Scientist: The target is a formyl transferase N-terminal domain-containing protein: MIAVPGKEALDRLYATFDEGSPFPGRLIGFVTDVIVPIGYLKATRLAPVNFHPGPPEYPGLRAIEFAHRERARSYGVTAHAMTLPVDSGQIIGVNRFPVPAGTTDDTLRFQTWRAAYALLLHLLPVLASDAAPTPVGAEWAERVCTDAAWRTLPGET

The starting minibinder is: MAKLFLVKDKKDLKKVVKVLKKDFIARLAILYSDDDDDDDDDKKIIKEFNKEFKKQLKVLEKILKK

In silico complex, binder last:
């Protein structure tokens, strides 16, 4: 198992792999803000999988901030194929949980991490298999919770 | 903490699970280290997490035996 703490380590690692000589396994993203270049995704033998800290209604890196601002009463985690743009690949699992009124940002982030971990455990047979993951019938929302979109909202900077 | 993992096999997946469990416990400790909430509440939450983890580990072991 190779743990990759950030973009610089990812770049060094993928200096040794390419599409013709790919990493002989799977890349797993877990609640990460690192954007994986498509060339690295292609230089990985098995379909890469990411665990996004938001349900399909909240794609993008600012998902939790949008959900908290919108006072969402439900939240979750999405497991999906890694592609570009981020959080746009086929969905292979979703874990949803209720968000009571008055839930703090810290509590929401903690519950999201817990839900991501539980979803990863549930999908271990998929991650351990060489077979392509089977998509579920969930679709990403068209609105993407980007940094740029966040900055355009009143009271946000 | 590592947010990306390259895995070759089931052994590597077990290592990922262990790393993420450790990170979860560290996040729990940070969430409750802030204050004057007593150590008993922290111990209770860790105890409940460990109980839940044992349940999930049994499920994991069944899945990985195949």
């Amino acid at each position: 198992m190779i743990a990759v703490p950030g973009k610089e380590a990812l770049d060094r690692l993928y200096a040794t792999f390419d599409e013709g000589s790919p990493f002989p396994g799977r890349l797993i993203g877990f609640v990460t803000d690192v954007i994986v270049p498509i060339g690295y995704l292609k230089a990985t033998r098995l379909a890469p999988v990411n665990f996004h800290p938001g349900p399909p209604e909240y794609p993008g890196l600012r998902a939790i901030e949008f959900a908290h601002r919108e006072r969402a009463r439900s939240y979750g985690v999405t497991a999906h194929a890694m592609t570009l743009p981020v959080d746009s690949g086929q969905i292979i699992g979703v874990n949803r949980f209720p968000v009571p009124a008055g839930t703090t940002d810290d509590t929401l982030r903690f519950q999201t991490w817990r839900a991501a971990y539980a979803l990863l455990l549930h999908l271990l047979p998929v991650l351990a298999s060489d077979a392509a993951p089977t998509p579920v019938g969930a679709e990403w929302a068209e609105r993407v919770c980007t940094d740029a979109a966040w900055r355009t909202l009143p009271g946000e900077t | 903490m590592a947010k990306l993992f390259l895995v070759k096999d089931k052994k590597d997946l077990k290592k990922v699970v262990k790393v993420l469990k450790k990170d979860f416990i560290a996040r729990l400790a940070i969430l409750y280290s802030d204050d004057d909430d007593d150590d008993d509440d922290d111990k209770k939450i860790i105890k409940e997490f460990n109980k839940e983890f044992k349940k999930q580990l049994k499920v994991l072991e069944k899945i990985l035996k195949k």

All structures here are predicted, and every judgment of binding is computed from them rather than measured.

The first trial combines L31→H in the binder's first helix with Q56→A in its second. What happens?

Colleague: Predicted affinity is higher, and the pair becomes the running best. Histidine rests on target F110 as leucine did, and alanine keeps glutamine's contact with target L121. Nearby, binder D23 gains a hydrogen bond to target Y117, while the backbone of binder V17 loses one. The mutations arrive together, so neither can take the credit alone.

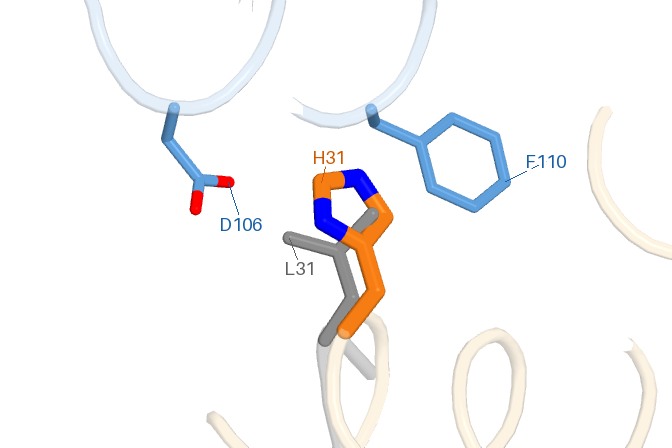
Binder L31→H beside target D106 and F110, with the old side chain gray, the new one orange and target residues blue. The close-ups each come from a single predicted structure, whose polar contacts are dashed; the discussion ignores those that don't recur across predictions.

Scientist: What does F49→G do in the binder's second helix?

Colleague: The prediction is about level, so F49 stays. Its ring lies against target R114 and Y117, whereas glycine makes no lasting contact. Binder F53 now reaches target Y117, which may compensate for the missing ring.

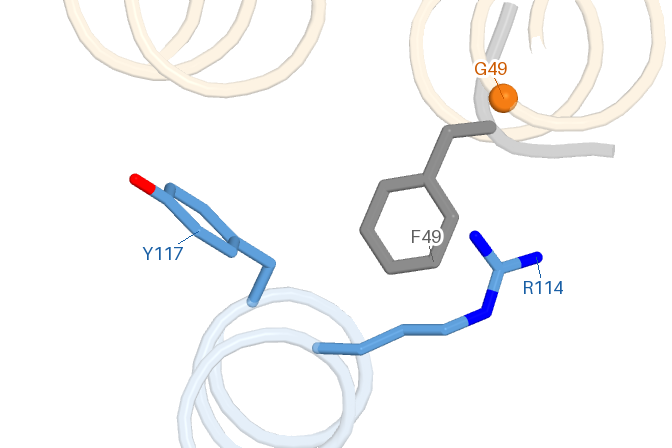
Binder F49→G with target R114 and Y117.

Scientist: And reversing the charge next door, with E48→R?

Colleague: Predicted affinity is essentially unchanged, and the mutation is not kept. Glutamate forms a salt bridge with target R114, while arginine finds no steady partner on the target. That suggests the bridge contributes little overall, as often happens when water competes for charged groups.

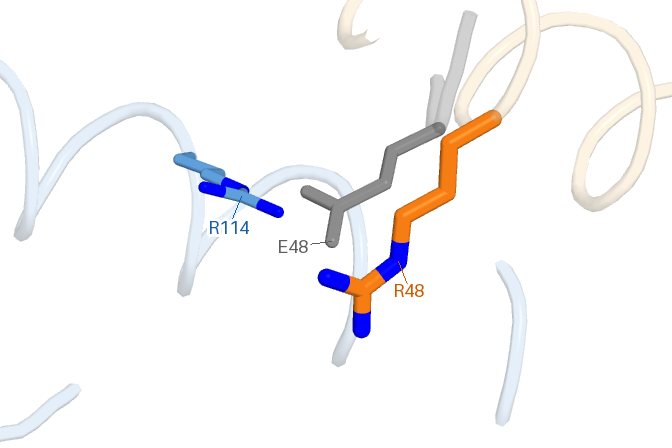
Binder E48→R with target R114.

Scientist: Back at binder position 31, how does H31→Y fare?

Colleague: It comes out about even, so histidine remains. Tyrosine keeps the contact with target F110, extends to target D106 and T107, and hydrogen-bonds to the latter. Elsewhere, binder I63 loses touch with target P125. The wider local reach brings no net predicted gain.

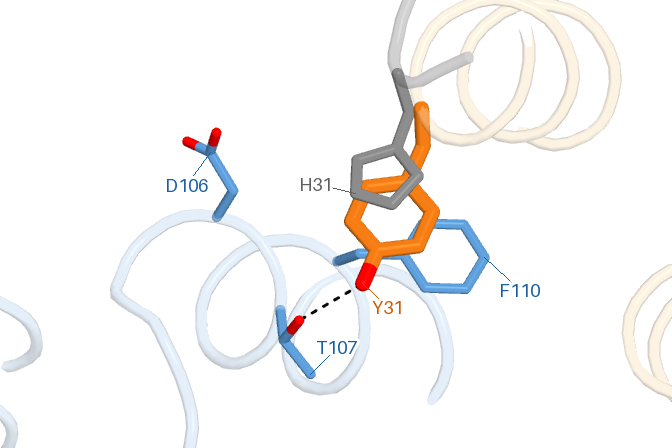
Binder H31→Y near target D106, T107 and F110.

Scientist: The next trial pairs L20→Y in the binder's first helix with I45→M in its second. What is the result?

Colleague: The pair comes out behind in the prediction and is dropped. Tyrosine touches the same target residues as leucine: F30, Y117 and L120. Methionine settles against target R114, where isoleucine only grazes that residue and target F110. The largely nonpolar patch may suit leucine better than a bulkier ring with a hydroxyl, but either mutation could be responsible.

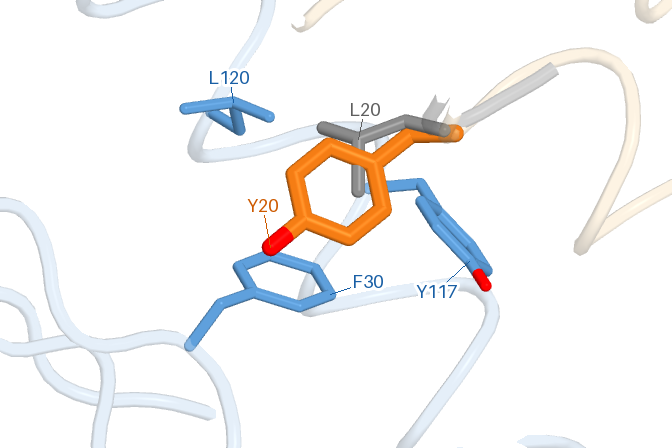
Binder L20→Y among target F30, Y117 and L120.

Scientist: What about K15→D, a charge reversal in the binder's first helix?

Colleague: That comes out ahead in the prediction and joins the running best. Both side chains lie against target M1, and a few contacts elsewhere disappear, including binder L60 with target L124, so the contacts don't explain the gain. One possibility is that a negative charge suits the positive amino terminus of the target chain shown, although no salt bridge appears.

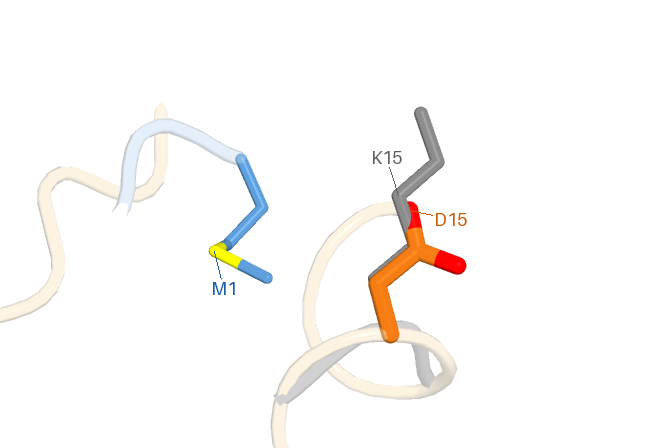
Binder K15→D beside target M1.

Scientist: Further along that helix, what comes of D23→Y?

Colleague: Predicted affinity is lower, so aspartate is retained. Its hydrogen bond to target Y117 gives way to tyrosine leaning on target W113. Binder F24 also shifts from target Y117 to W113, and binder F49 and F53 lose target R114 and L121 respectively. The new aromatic contacts apparently fail to make up for the arrangement they replace.

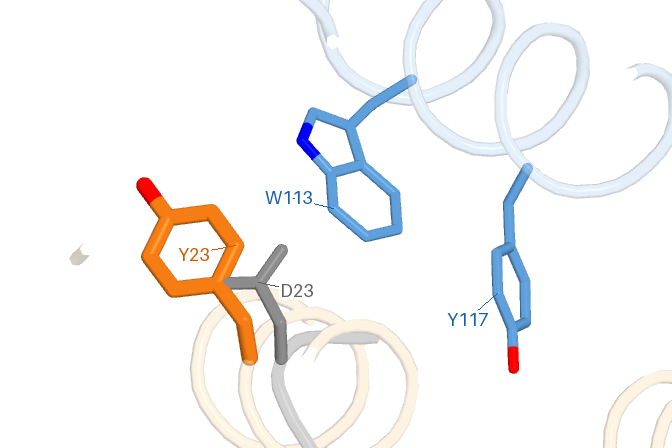
Binder D23→Y with target W113 and Y117.

Scientist: Moving to the binder's strand, how does L4→F do?

Colleague: Here predicted affinity is higher, and F4 is carried forward. Leucine makes a backbone hydrogen bond with target V4 and touches target V4, T32 and V34. Phenylalanine preserves all that and also reaches target L10, L27, G29, V36 and M82, so it probably fills a hydrophobic pocket more completely. Its neighbor, binder K3, gains a backbone hydrogen bond with target V4 and a salt bridge with target D33.

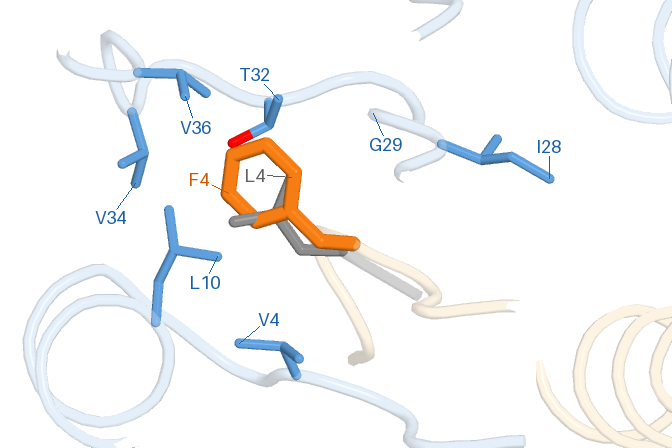
Binder L4→F among target V4, L10, G29, T32, V34 and V36.

Scientist: And L6→Y on the same strand?

Colleague: It roughly ties with the running best in the prediction, and leucine stays. The backbone hydrogen bond with target I2 and the contact with target L13 persist. Tyrosine trades target F23 and L27 for I2, F17 and R26, and hydrogen-bonds to the backbone of target P24. The gains and losses seem to balance.

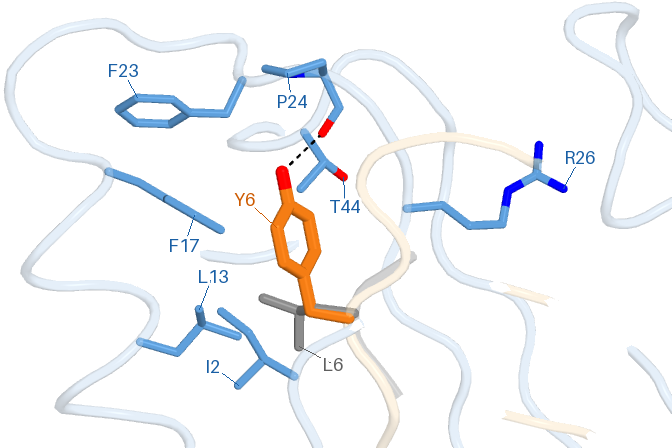
Binder L6→Y with target I2, L13, F17, F23, P24 and R26.

Scientist: What happens with K3→D, near the start of the strand?

Colleague: There is no appreciable change in predicted affinity, so lysine remains. The salt bridge with target D33 is replaced by two negative charges close together. However, aspartate keeps the backbone hydrogen bonds with target V4 and F30, and adds hydrogen bonds to target T32 and the backbone of target G6. These may offset the repulsion.

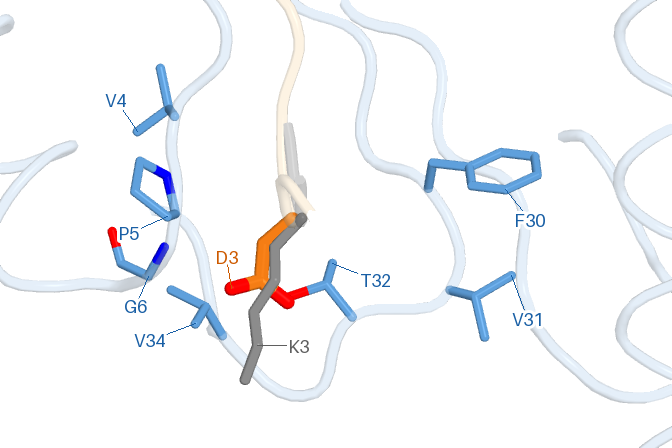
Binder K3→D near target V4, P5, G6, F30 and T32.

Scientist: Suppose K3→D comes with A26→K in the binder's first helix?

Colleague: The prediction is level again, and neither mutation is adopted. Aspartate makes the same contacts as it does alone, while position 26 has no stable contact with the target as either alanine or lysine. Comparison with the previous trial suggests that A26→K is close to neutral.

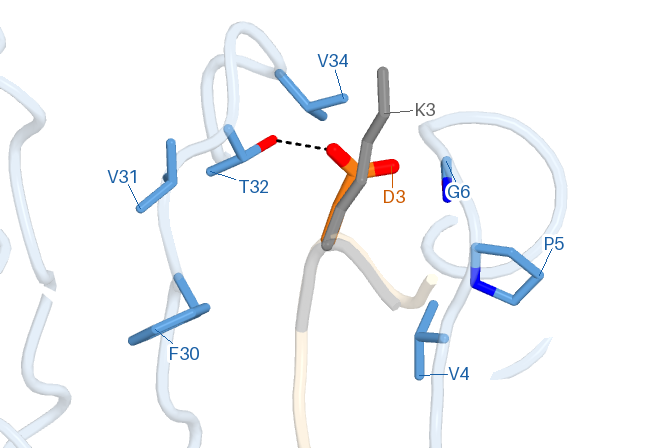
Binder K3→D, from the paired trial, with target V4, G6, F30 and T32.

Scientist: How about V7→T, at the other end of the strand?

Colleague: Predicted affinity is far lower, and valine stays. Threonine keeps the backbone hydrogen bond with target R26 and adds a contact with target M1. Elsewhere, binder R27 loses its hydrogen bond to target Y117, and binder I63 leaves target A128. These shifts don't readily explain so large a drop. Since the two side chains are similar in shape, the cost may lie in putting a hydroxyl where a methyl group is preferred.

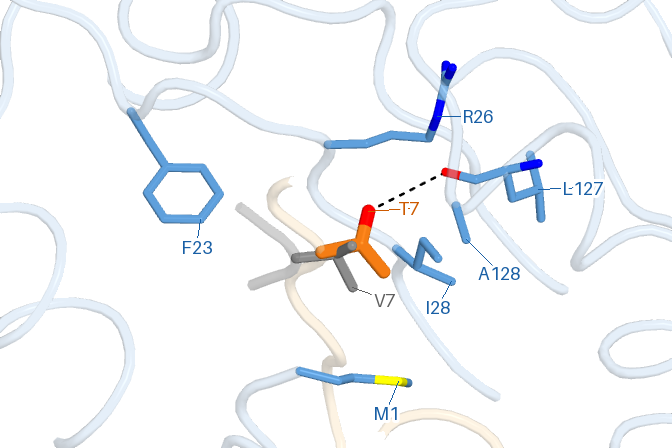
Binder V7→T with target M1, F23, R26, I28, L127 and A128.

Scientist: What follows from F24→M in the binder's first helix together with D36→Y in a loop?

Colleague: That design comes out far behind in the prediction and is set aside. Methionine retains phenylalanine's contact with target Y117 and adds target R114. Tyrosine only brushes target D106, from a position where aspartate has no regular partner. Losing an aromatic ring beside target Y117 could matter, as could removing a charge from the loop, but this trial cannot separate them.

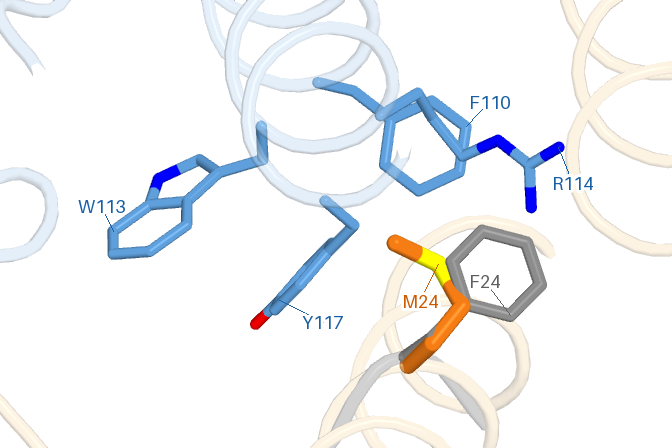
Binder F24→M beside target F110, W113, R114 and Y117.

Scientist: And K3→P in the strand, combined with R27→L in the first helix?

Colleague: Together they give lower predicted affinity, so the running best stands. Proline, which has no backbone NH to donate, keeps the hydrogen bond with target F30 but loses the one with target V4, along with lysine's salt bridge to target D33. Leucine touches target F110 and W113, giving up arginine's hydrogen bond to target Y117, and binder D23 loses its bond to that tyrosine too. Either site could account for the decline.

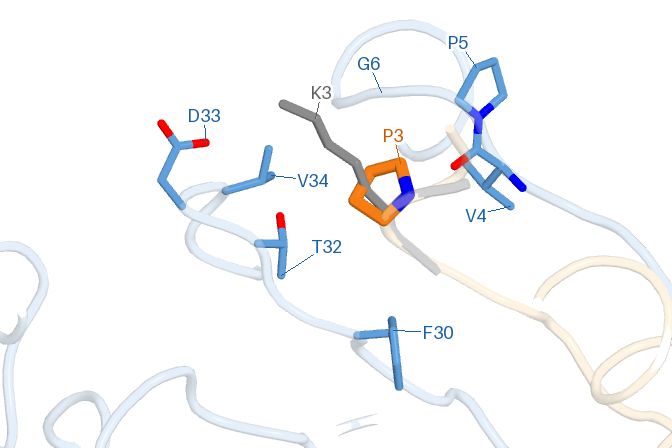
Binder K3→P near target V4, P5, F30, T32 and D33.

Scientist: Returning to binder position 6, what does L6→Q do?

Colleague: It falls far behind in the prediction, and leucine is kept. Glutamine holds the same backbone bond with target I2, touches the same target L13, F23 and L27, and even hydrogen-bonds to target Y14. The likely problem is burying a polar amide among greasy side chains, where the new bond cannot repay the loss of water. Tyrosine may be tolerated here because its ring still supplies a broad nonpolar surface.

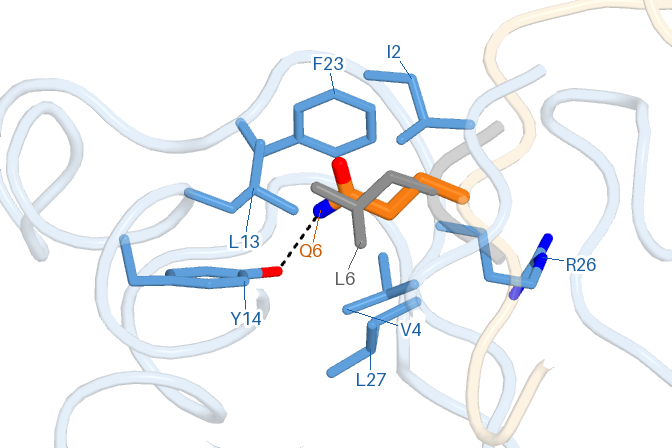
Binder L6→Q among target I2, L13, Y14, F23 and L27.

Scientist: What about exchanging one ring for another, with F4→H?

Colleague: Predicted affinity is lower with histidine, so phenylalanine remains. The backbone bond with target V4 and most pocket contacts survive, but target L10 and M82 are no longer reached. A smaller, more polar ring is probably a poorer match for this hydrophobic pocket.

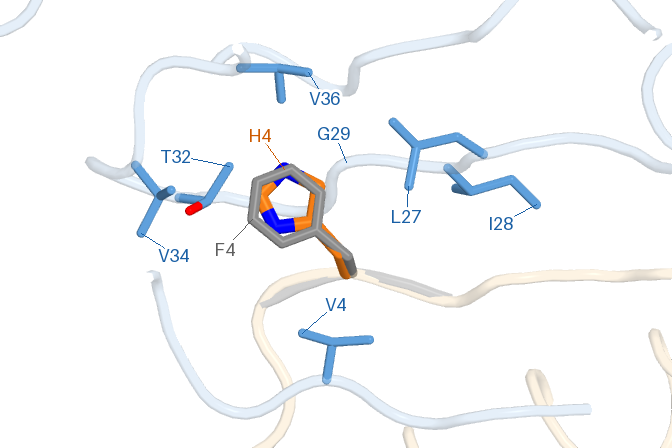
Binder F4→H with target V4, L27, G29, T32, V34 and V36.

Scientist: How does V19→A fare in the binder's first helix?

Colleague: It comes out behind in the prediction and is not kept. Both residues make only glancing contact with target M1, so the interface offers no clear explanation. Valine might help support the binder's own packing.

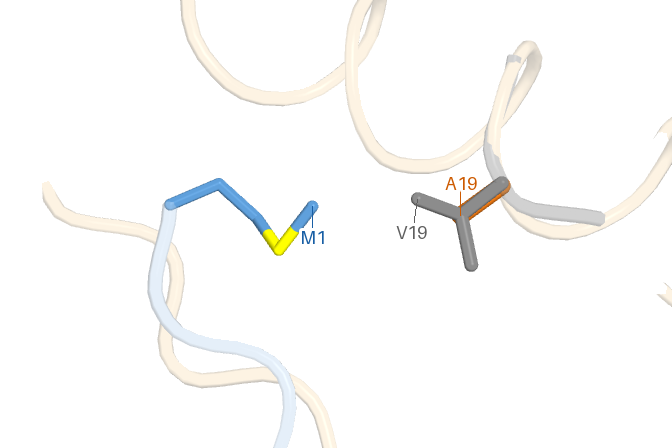
Binder V19→A beside target M1.

Scientist: Which design is best overall, then?

Colleague: The one carrying L4→F, K15→D, L31→H and Q56→A. Its predicted affinity is far higher than the starting design's, and its interface is modelled with confidence. Its sequence is: MAKFFLVKDKKDLKDVVKVLKKDFIARLAIHYSDDDDDDDDDKKIIKEFNKEFKKALKVLEKILKK

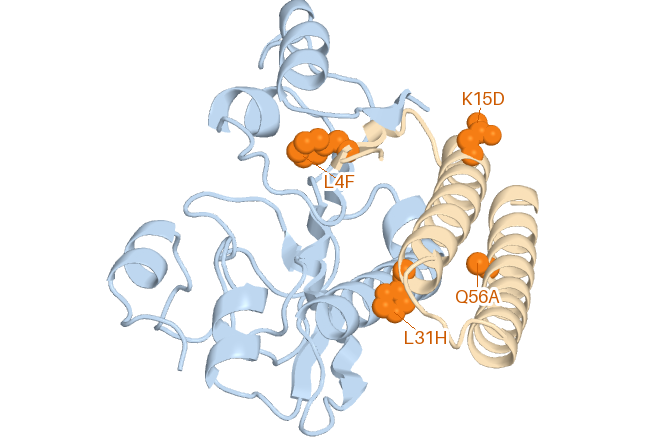
The final complex, with the target pale blue, the binder pale orange and the side chains that differ from the start as orange spheres.

Scientist: So what does this target want from a binder?

Colleague: The predictions favor a strand, binder positions 3 to 7, whose backbone pairs with target I2, V4, R26, I28 and F30 and whose side chains are mostly nonpolar. At binder position 4, phenylalanine does better than leucine or histidine. Position 6 accepts leucine or tyrosine, and position 7 prefers valine to threonine. Position 3 tolerates either charge.

They also favor helices that cover the target's helical face from F110 to A128. In the best model, binder L13, V17, L20 and F24 supply nonpolar contacts, while binder D23 and R27 hydrogen-bond to target Y117. Near target M1, aspartate is preferred to lysine at binder position 15, and valine to alanine at 19. Binder positions 26, 48 and 49 appear more forgiving, and 31 takes histidine or tyrosine.

The changes to avoid, by these predictions, are small or medium polar side chains at binder positions 4, 6 and 7, and tyrosine in place of D23. Binder K3→P, L20→Y, F24→M and R27→L deserve caution, though each is seen only alongside another mutation. An extra hydrogen bond is not expected to help when it comes at the price of a good hydrophobic fit.